Engineer: The target is the ribosome assembly RNA-binding protein YhbY from Eubacteriales: MAINGNQRAYLRAEANSLDSLLHIGKDDVNENIITELDNLLRTRELVKVTVLKTNTTPIKELANDLAEKTAADIVQVIGRKFVLYKFSEELAKKGKTIYNL

The starting nanobody, numbered sequentially along its chain, is: QVQLQESGGGLEQPGGSLRLSCATSGVPFSRSNMGWYRQAPGKQRELVATFLFLGRTVYADFVEGRFTISRDNAKNTVYLQMNGLRPEDTAVYYCHARTRIIATGEILDYWGQGTQVTVSS

In silico complex, binder last:
């Protein structure tokens, strides 16, 4: 389910204080990284990713690719960082969602 | 001052229906996840349903399509329509609000006093 503009603005405000939880280097986009990103989204909901200079893929293109592969929403793309959001059914069923989405 | 006030509980027969209401004040309602938990004697409190502020709804597996959560943002009120009631639905039902404070990242949980639902065996 895609987030709307108001929801994205809320998540951008939350993202300002996030540390990157995942760094992508030269040939780092693989099944292991996708699995790790899936796990981070499932437990954290909102994940900041840094793309190291050794990766020459345009940042927006990489963000779109990973968002599709994890079924996440793109919240923000700034510089060499991007932020993804994904609803966590696991957390929601426990009543433990972190962000008000 | 935050207040969550449940109403609509009572005694019903198996297969009957009840509609629970929770009126809130002091809660940033439209930015909170609103939901219902229940607690039967001797059991842990368990999630029944939640309405996330983006419009997504989540139900516990035991609901099996029998209950529907809804909300009215203009009245700051969340509802639980309970159909097909069973004796095992007997419990105190609590309104719950969960809010994350942007400035601090703090997560706040607010609870109502509970309303008794009793389904005769």
């Amino acid at each position: 389910m895609a987030i709307n503009g108001n929801q994205r603005a809320y998540l951008r405000a939350e993202a300002n204080s996030l540390d990157s939880l995942l760094h992508i280097g030269k040939d780092d986009v693989n099944e292991n990284i996708i699995t790790e990103l899936d796990n981070l989204l499932r437990t954290r909901e909102l994940v900041k990713v840094t793309v190291l200079k050794t990766n020459t893929t345009p940042i927006k293109e990489l963000a779109n690719d990973l968002a599709e592969k994890t079924a996440a929403d793109i919240v923000q793309v700034i510089g060499r960082k991007f932020v993804l959001y994904k609803f966590s059914e696991e957390l929601a069923k426990k009543g433990k969602t972190i962000y008000n989405l | 001052q935050v207040q969550l006030q449940e109403s609509g509980g009572g005694l019903e027969q198996p297969g009957g229906s009840l509609r629970l209401s929770c009126a809130t004040s002091g809660v940033p309602f439209s930015r909170s996840n609103m939901g219902w938990y229940r607690q039967a004697p001797g059991k842990q409190r368990e999630l029944v349903a939640t309405f996330l502020f983006l419009g997504r709804t989540v139900y516990a597996d035991f609901v099996e399509g029998r209950f529907t959560i809804s909300r009215d943002n203009a009245k700051n009120t969340v509802y639980l329509q309970m159909n097909g009631l069973r004796p095992e639905d007997t419990a105190v039902y609590y309104c719950h609000a969960r809010t994350r404070i942007i400035a601090t990242g703090e997560i706040l949980d607010y609870w109502g006093q509970g309303t008794q639902v009793t389904v005769s065996s």

Where do they meet?

Analyst: The nanobody's CDR loops cover the target's tail, Lys96 to Leu101, along with Phe87 and helical residues Gln7, Tyr10, Glu14, Ala92 and Lys93. Every structure and binding outcome here is a prediction, with no measurement behind it.

Engineer: What happens with leucine in place of Arg56 and glycine in place of Arg98 in the binder?

Analyst: Computed binding goes down, so the starting design stays. Arg56 in CDR2 rests against target Phe87, while Arg98 in CDR3 touches target Lys96 and hydrogen-bonds to the Thr97 backbone. The mutant has no reliable placement, leaving its contacts unknown.

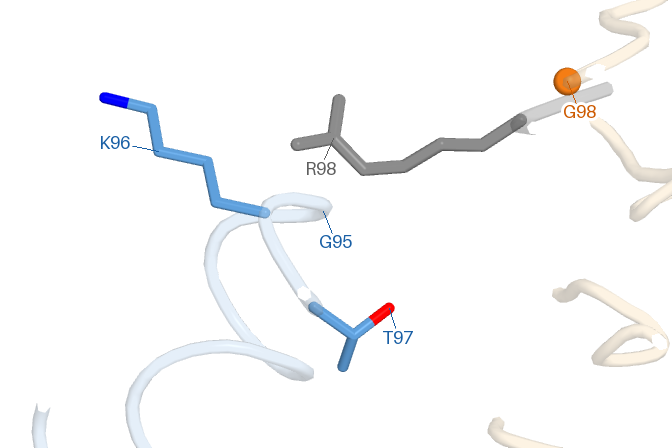
Glycine in place of binder Arg98 near target Gly95, Lys96 and Thr97, with old side chains gray, new ones orange and target residues blue. These views use one predicted model apiece and draw its polar contacts as dashes; a bond that most other predictions lack is treated as absent in the text.

Engineer: And serine in place of Arg56, with methionine in place of Arg98?

Analyst: This pair is also inferior by the score, with an uncertain pose. Methionine keeps much of arginine's length but lacks its hydrogen-bond donors, and serine has little reach, though either mutation could be responsible.

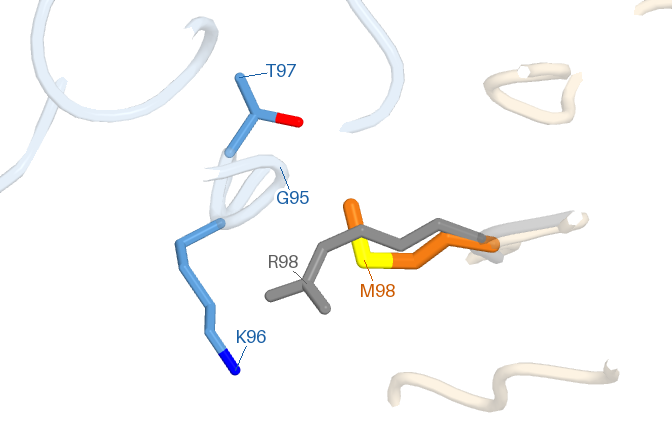
Methionine in place of binder Arg98, overlaid on the earlier pose near target Gly95, Lys96 and Thr97.

Engineer: What about valine in place of Phe53 and methionine in place of Leu54, both in CDR2?

Analyst: Predicted affinity is much higher, and this becomes the current lead. Valine keeps phenylalanine's contacts with target Asn100 and Leu101. Methionine retains Gln7 and adds Leu101, while binder Arg31 loses a backbone hydrogen bond to Asn100. Less bulk beside a flexible neighbor may fit the tail better, but these modest contact changes hardly explain so large a gain.

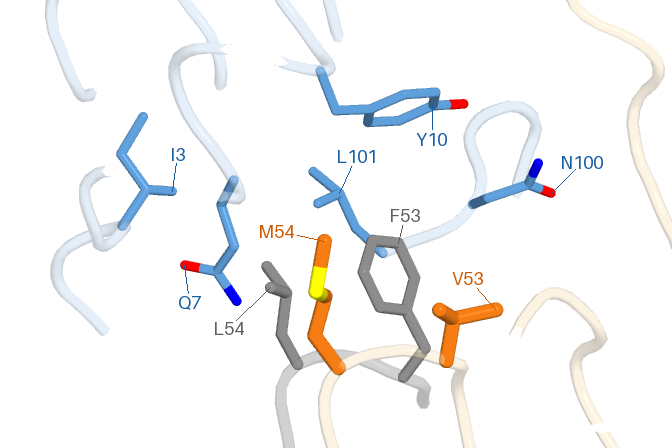
Valine in place of binder Phe53 and methionine in place of Leu54, near target Gln7, Asn100 and Leu101.

Engineer: Suppose that lead takes threonine in place of Met54 and serine in place of Arg98.

Analyst: Computed binding is about level, and the current lead stands. The pose moves: threonine keeps target Leu101 but loses Gln7, and serine trades Lys96 and Thr97 for a hydrogen bond to Asn100. Gains elsewhere, including binder Val58 against target Phe87, may offset the losses.

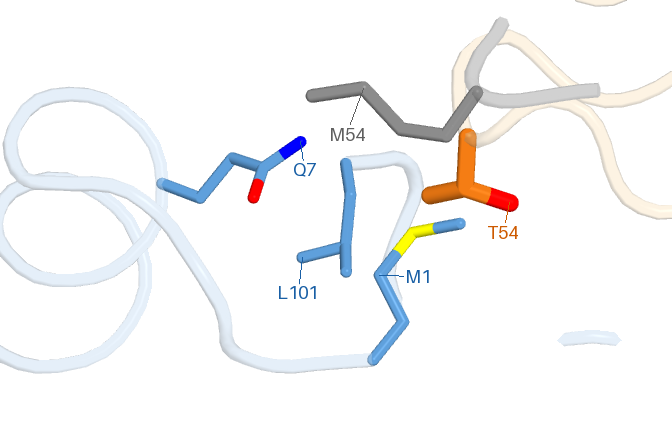
Threonine in place of binder Met54 near target Gln7 and Leu101, with the old binder overlaid on the new pose.

Engineer: In CDR3, how do glutamine in place of Arg100 and leucine in place of Ile102 fare?

Analyst: They are computed to be strongly unfavorable, with no dependable pose. Binder Arg100 forms a salt bridge with target Glu14 and lies against Ile98 and Tyr99, while binder Ile102 meets Tyr10 and Glu14. Neutral glutamine cannot supply that charge pairing, a plausible cost.

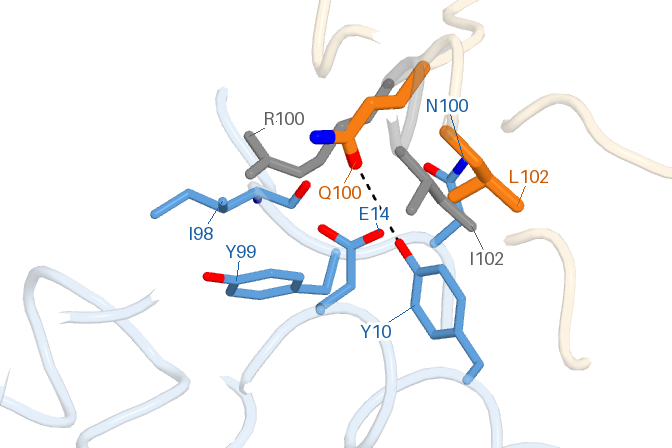
Glutamine in place of binder Arg100 and leucine in place of Ile102, near target Tyr10, Glu14 and Tyr99.

Engineer: Then tyrosine in place of Arg56, with aspartate in place of Arg100?

Analyst: Computed binding drops sharply, and the placement is again uncertain. Aspartate would bring a negative charge toward target Glu14, which probably repels it. The loss of binder Arg56 beside target Phe87 may contribute too.

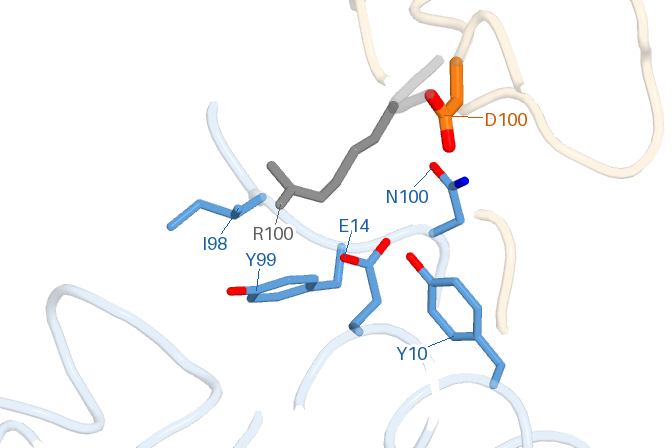
Aspartate in place of binder Arg100, overlaid on the earlier pose near target Glu14, Ile98 and Tyr99.

Engineer: What comes of glutamine in place of Arg31 and phenylalanine in place of Met54?

Analyst: Predicted affinity is higher, making this the current lead. Position 31 in CDR1 only grazes target Asn100 either way. Phenylalanine keeps Gln7 and Leu101, adds Asn6, Tyr10 and Asn100, and makes a backbone hydrogen bond with Asn100. Its broad ring seems to bridge the target's helix and tail, although the two mutations cannot be separated. Binder Arg56 also gains a hydrogen bond to the Leu101 backbone, while binder Asn33 loses one to Thr97.

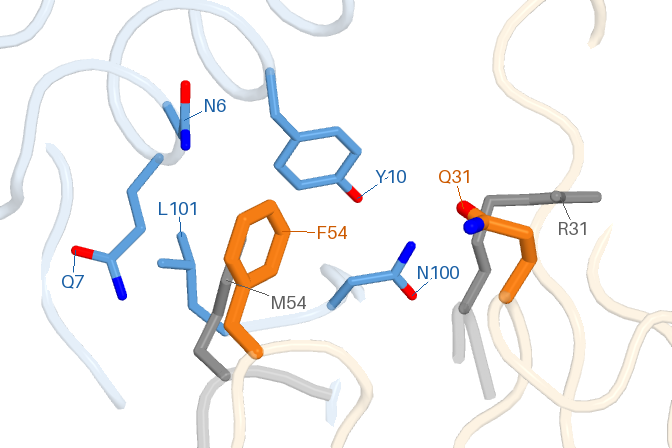
Phenylalanine in place of binder Met54 and glutamine in place of Arg31, near target Asn6, Gln7, Tyr10 and Asn100.

Engineer: How about tyrosine in place of Arg56 with lysine in place of Arg100?

Analyst: The mutant is far inferior by the score and cannot be placed reliably. Lysine keeps the positive charge but lacks arginine's flat, branched tip, which may suit target Glu14 and Tyr99. Tyrosine also replaces the side chain lying against Phe87, so the cause is unresolved.

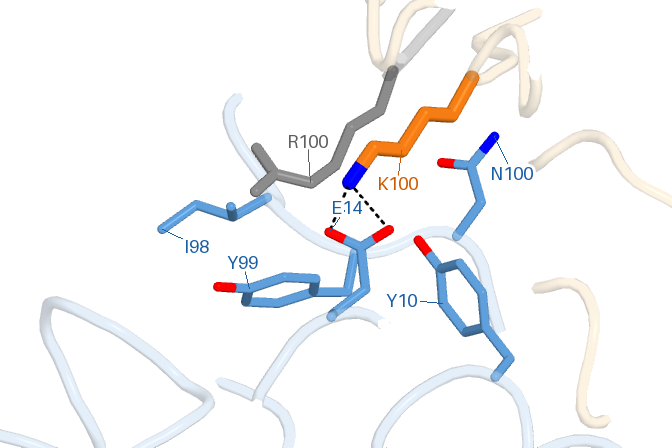
Lysine in place of binder Arg100, near target Glu14, Ile98 and Tyr99.

Engineer: And tyrosine in place of Leu52, together with lysine in place of Arg98?

Analyst: Computed binding goes up, and the current lead takes both. Leucine in CDR2 touches only target Leu101; tyrosine also reaches Phe87, Thr97 and Asn100, and hydrogen-bonds to Thr97. A ring with a polar tip plausibly suits this mixed surface. Lysine gives up the Lys96 contact but bonds to the backbones of both Gly95 and Thr97.

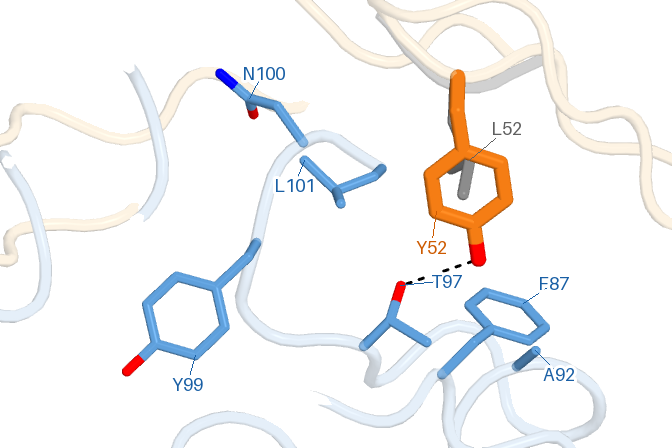
Tyrosine in place of binder Leu52, near target Phe87, Thr97, Asn100 and Leu101.

Engineer: What follows from proline in place of Tyr52 and methionine in place of Phe54?

Analyst: Predicted affinity is much lower. Proline retains only target Leu101, and methionine loses Asn6 and Asn100. The backbone hydrogen bonds from binder positions 53 and 54 to Asn100 both disappear, suggesting that CDR2 no longer lies closely along the tail.

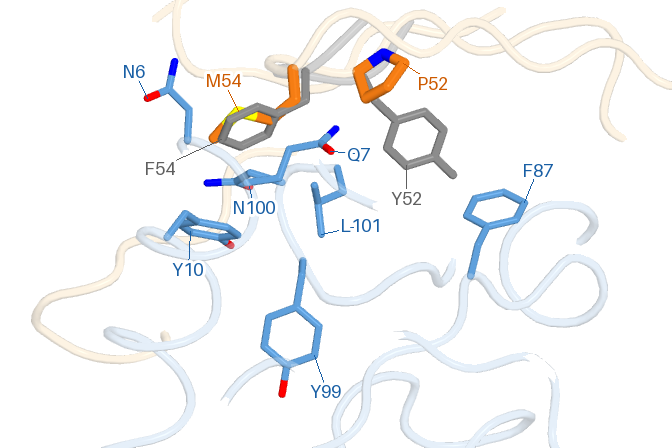
Proline in place of binder Tyr52 and methionine in place of Phe54, near target Tyr10, Phe87 and Leu101.

Engineer: Consider leucine in place of Val53 and tyrosine in place of Ile102.

Analyst: That combination is computed to be highly unfavorable. Leucine scarcely reaches target Asn100, and both CDR2 backbone bonds to it are gone. Isoleucine sits against target Tyr10, Ala13 and Glu14, whereas tyrosine merely brushes Ala13. The larger side chains may fit poorly.

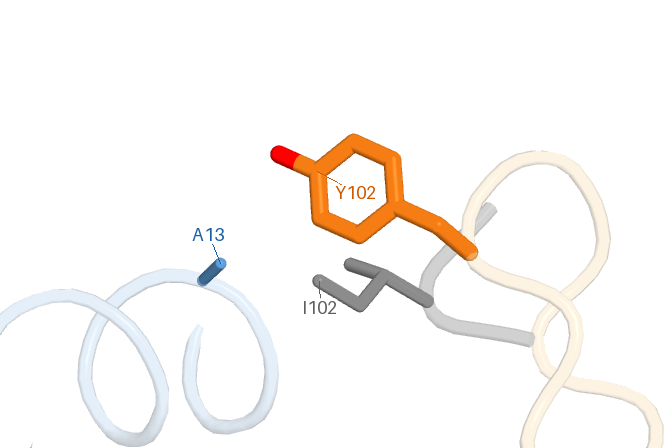
Tyrosine in place of binder Ile102 near target Ala13, with the old binder overlaid on the new pose.

Engineer: What of valine in place of Asn33 and histidine in place of Tyr52?

Analyst: Computed binding goes down. Valine's side chain cannot replace the hydrogen bond from binder Asn33 to the target Tyr99 backbone. Histidine keeps Phe87, Thr97 and Leu101 but loses Asn100, and its hydrogen bond goes to the Leu101 backbone instead of Thr97. Binder Phe54 also loses its backbone bond.

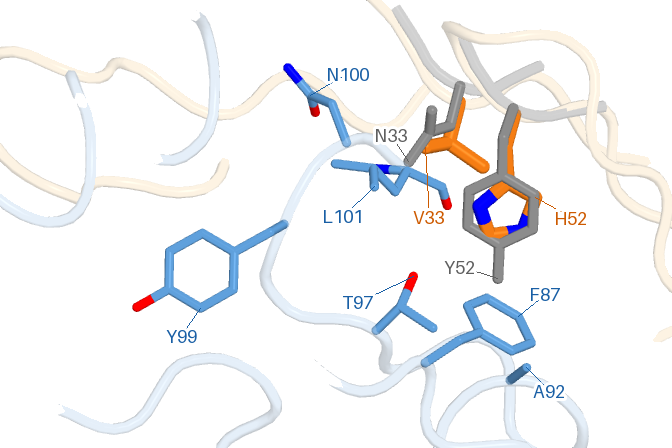
Histidine in place of binder Tyr52 and valine in place of Asn33, near target Phe87, Thr97 and Tyr99.

Engineer: And phenylalanine in place of Tyr52, with leucine in place of Phe54?

Analyst: By the score, this is greatly inferior. The ring at 52 keeps most target neighbors but has no hydroxyl for Thr97. Leucine touches only Gln7, and both CDR2 backbone bonds to Asn100 vanish. Hydrophobic character alone seems insufficient across this pair.

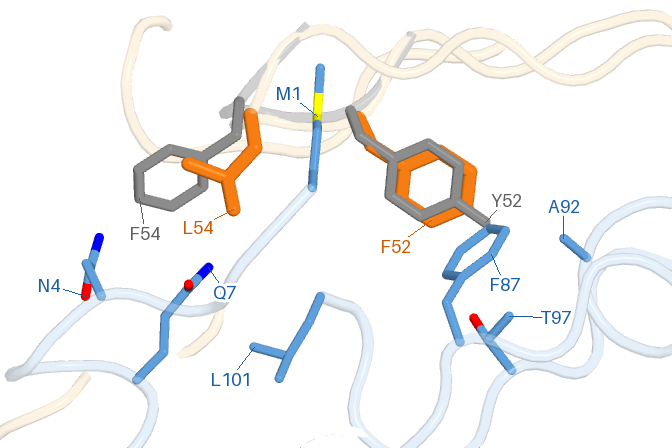
Phenylalanine in place of binder Tyr52 and leucine in place of Phe54 near target Gln7 and Thr97, with the old binder overlaid on the new pose.

Engineer: How does leucine in place of Tyr52 do with methionine in place of Arg56?

Analyst: Predicted affinity falls steeply, and no trustworthy pose emerges. Both original side chains lie against target Phe87 and Leu101, so replacing them together probably weakens that shared patch.

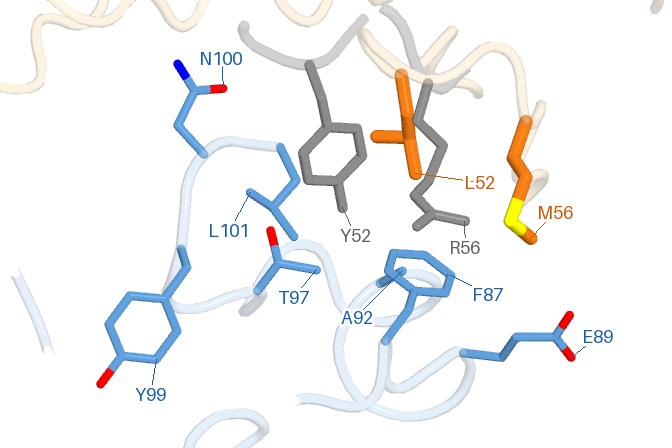
Leucine in place of binder Tyr52 and methionine in place of Arg56, near target Phe87, Thr97 and Leu101.

Engineer: What if leucine in place of Tyr52 comes with serine in place of Arg56?

Analyst: Here too, computed binding is far lower. The binder shifts, leaving leucine with only target Leu101, while serine hydrogen-bonds to Gln7. Neither touches Phe87, and the CDR2 backbone bonds to Asn100 are lost. New bonds to the Ala92 and Leu101 backbones apparently cannot compensate.

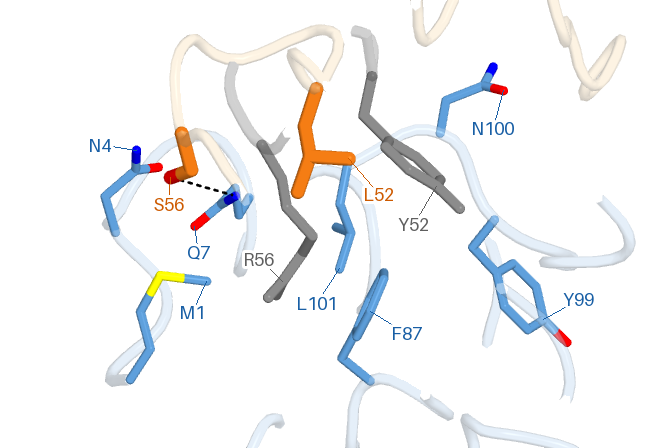
Leucine in place of binder Tyr52 and serine in place of Arg56, near target Gln7, Phe87 and Leu101.

Engineer: And methionine in place of Gln31, with threonine in place of Lys98?

Analyst: The pair is computed to be very unfavorable. Position 31 still only skims target Asn100. Threonine makes no lasting contact, forfeiting lysine's bonds to Gly95 and Thr97, and binder Phe54 loses its backbone bond. Reach may matter in this pose, though the earlier mutant with serine at 98 holds level in a shifted one.

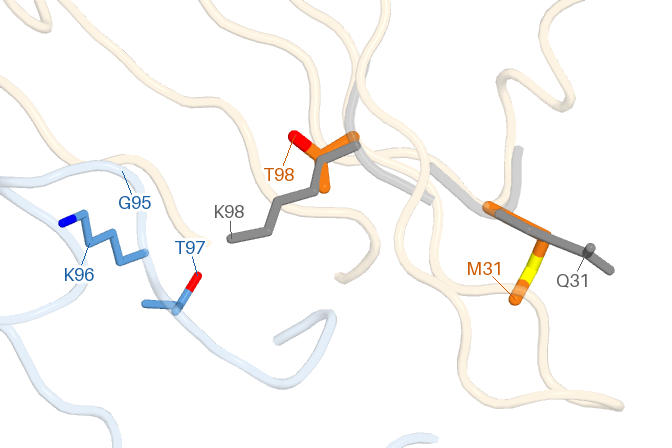
Threonine in place of binder Lys98 and methionine in place of Gln31, with target Gly95, Lys96 and Thr97.

Engineer: Which design is best overall?

Analyst: The current lead, carrying Gln31, Tyr52, Val53, Phe54 and Lys98, has a confidently modelled interface and much higher predicted affinity than the start: QVQLQESGGGLEQPGGSLRLSCATSGVPFSQSNMGWYRQAPGKQRELVATFYVFGRTVYADFVEGRFTISRDNAKNTVYLQMNGLRPEDTAVYYCHAKTRIIATGEILDYWGQGTQVTVSS

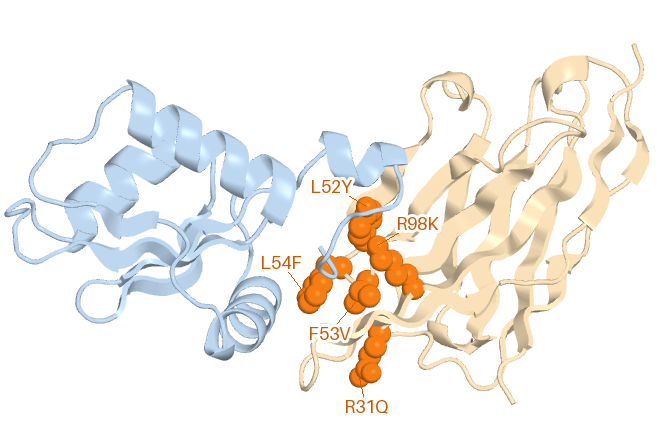
The final complex, with the target pale blue, the binder pale orange and side chains that differ from the start as orange spheres.

Engineer: So what does this target want from a binder?

Analyst: The predictions favor a CDR2 lying closely along the target's tail, with backbone bonds to Asn100. That means tyrosine at binder position 52 for target Phe87 and Thr97, compact valine at 53, and phenylalanine at 54 spanning Tyr10 and Leu101. Binder Asn33 and Lys98 bond to the tail's backbone, and Ile102 fits against the helix. Binder Arg100 and framework Asp61 pair with target Glu14 and Lys93.

The predictions argue against replacing binder Arg56 or Arg100, removing the final rings at 52 and 54, or enlarging 53 and 102 together. Because every mutant carries two mutations, each single-position preference remains an inference.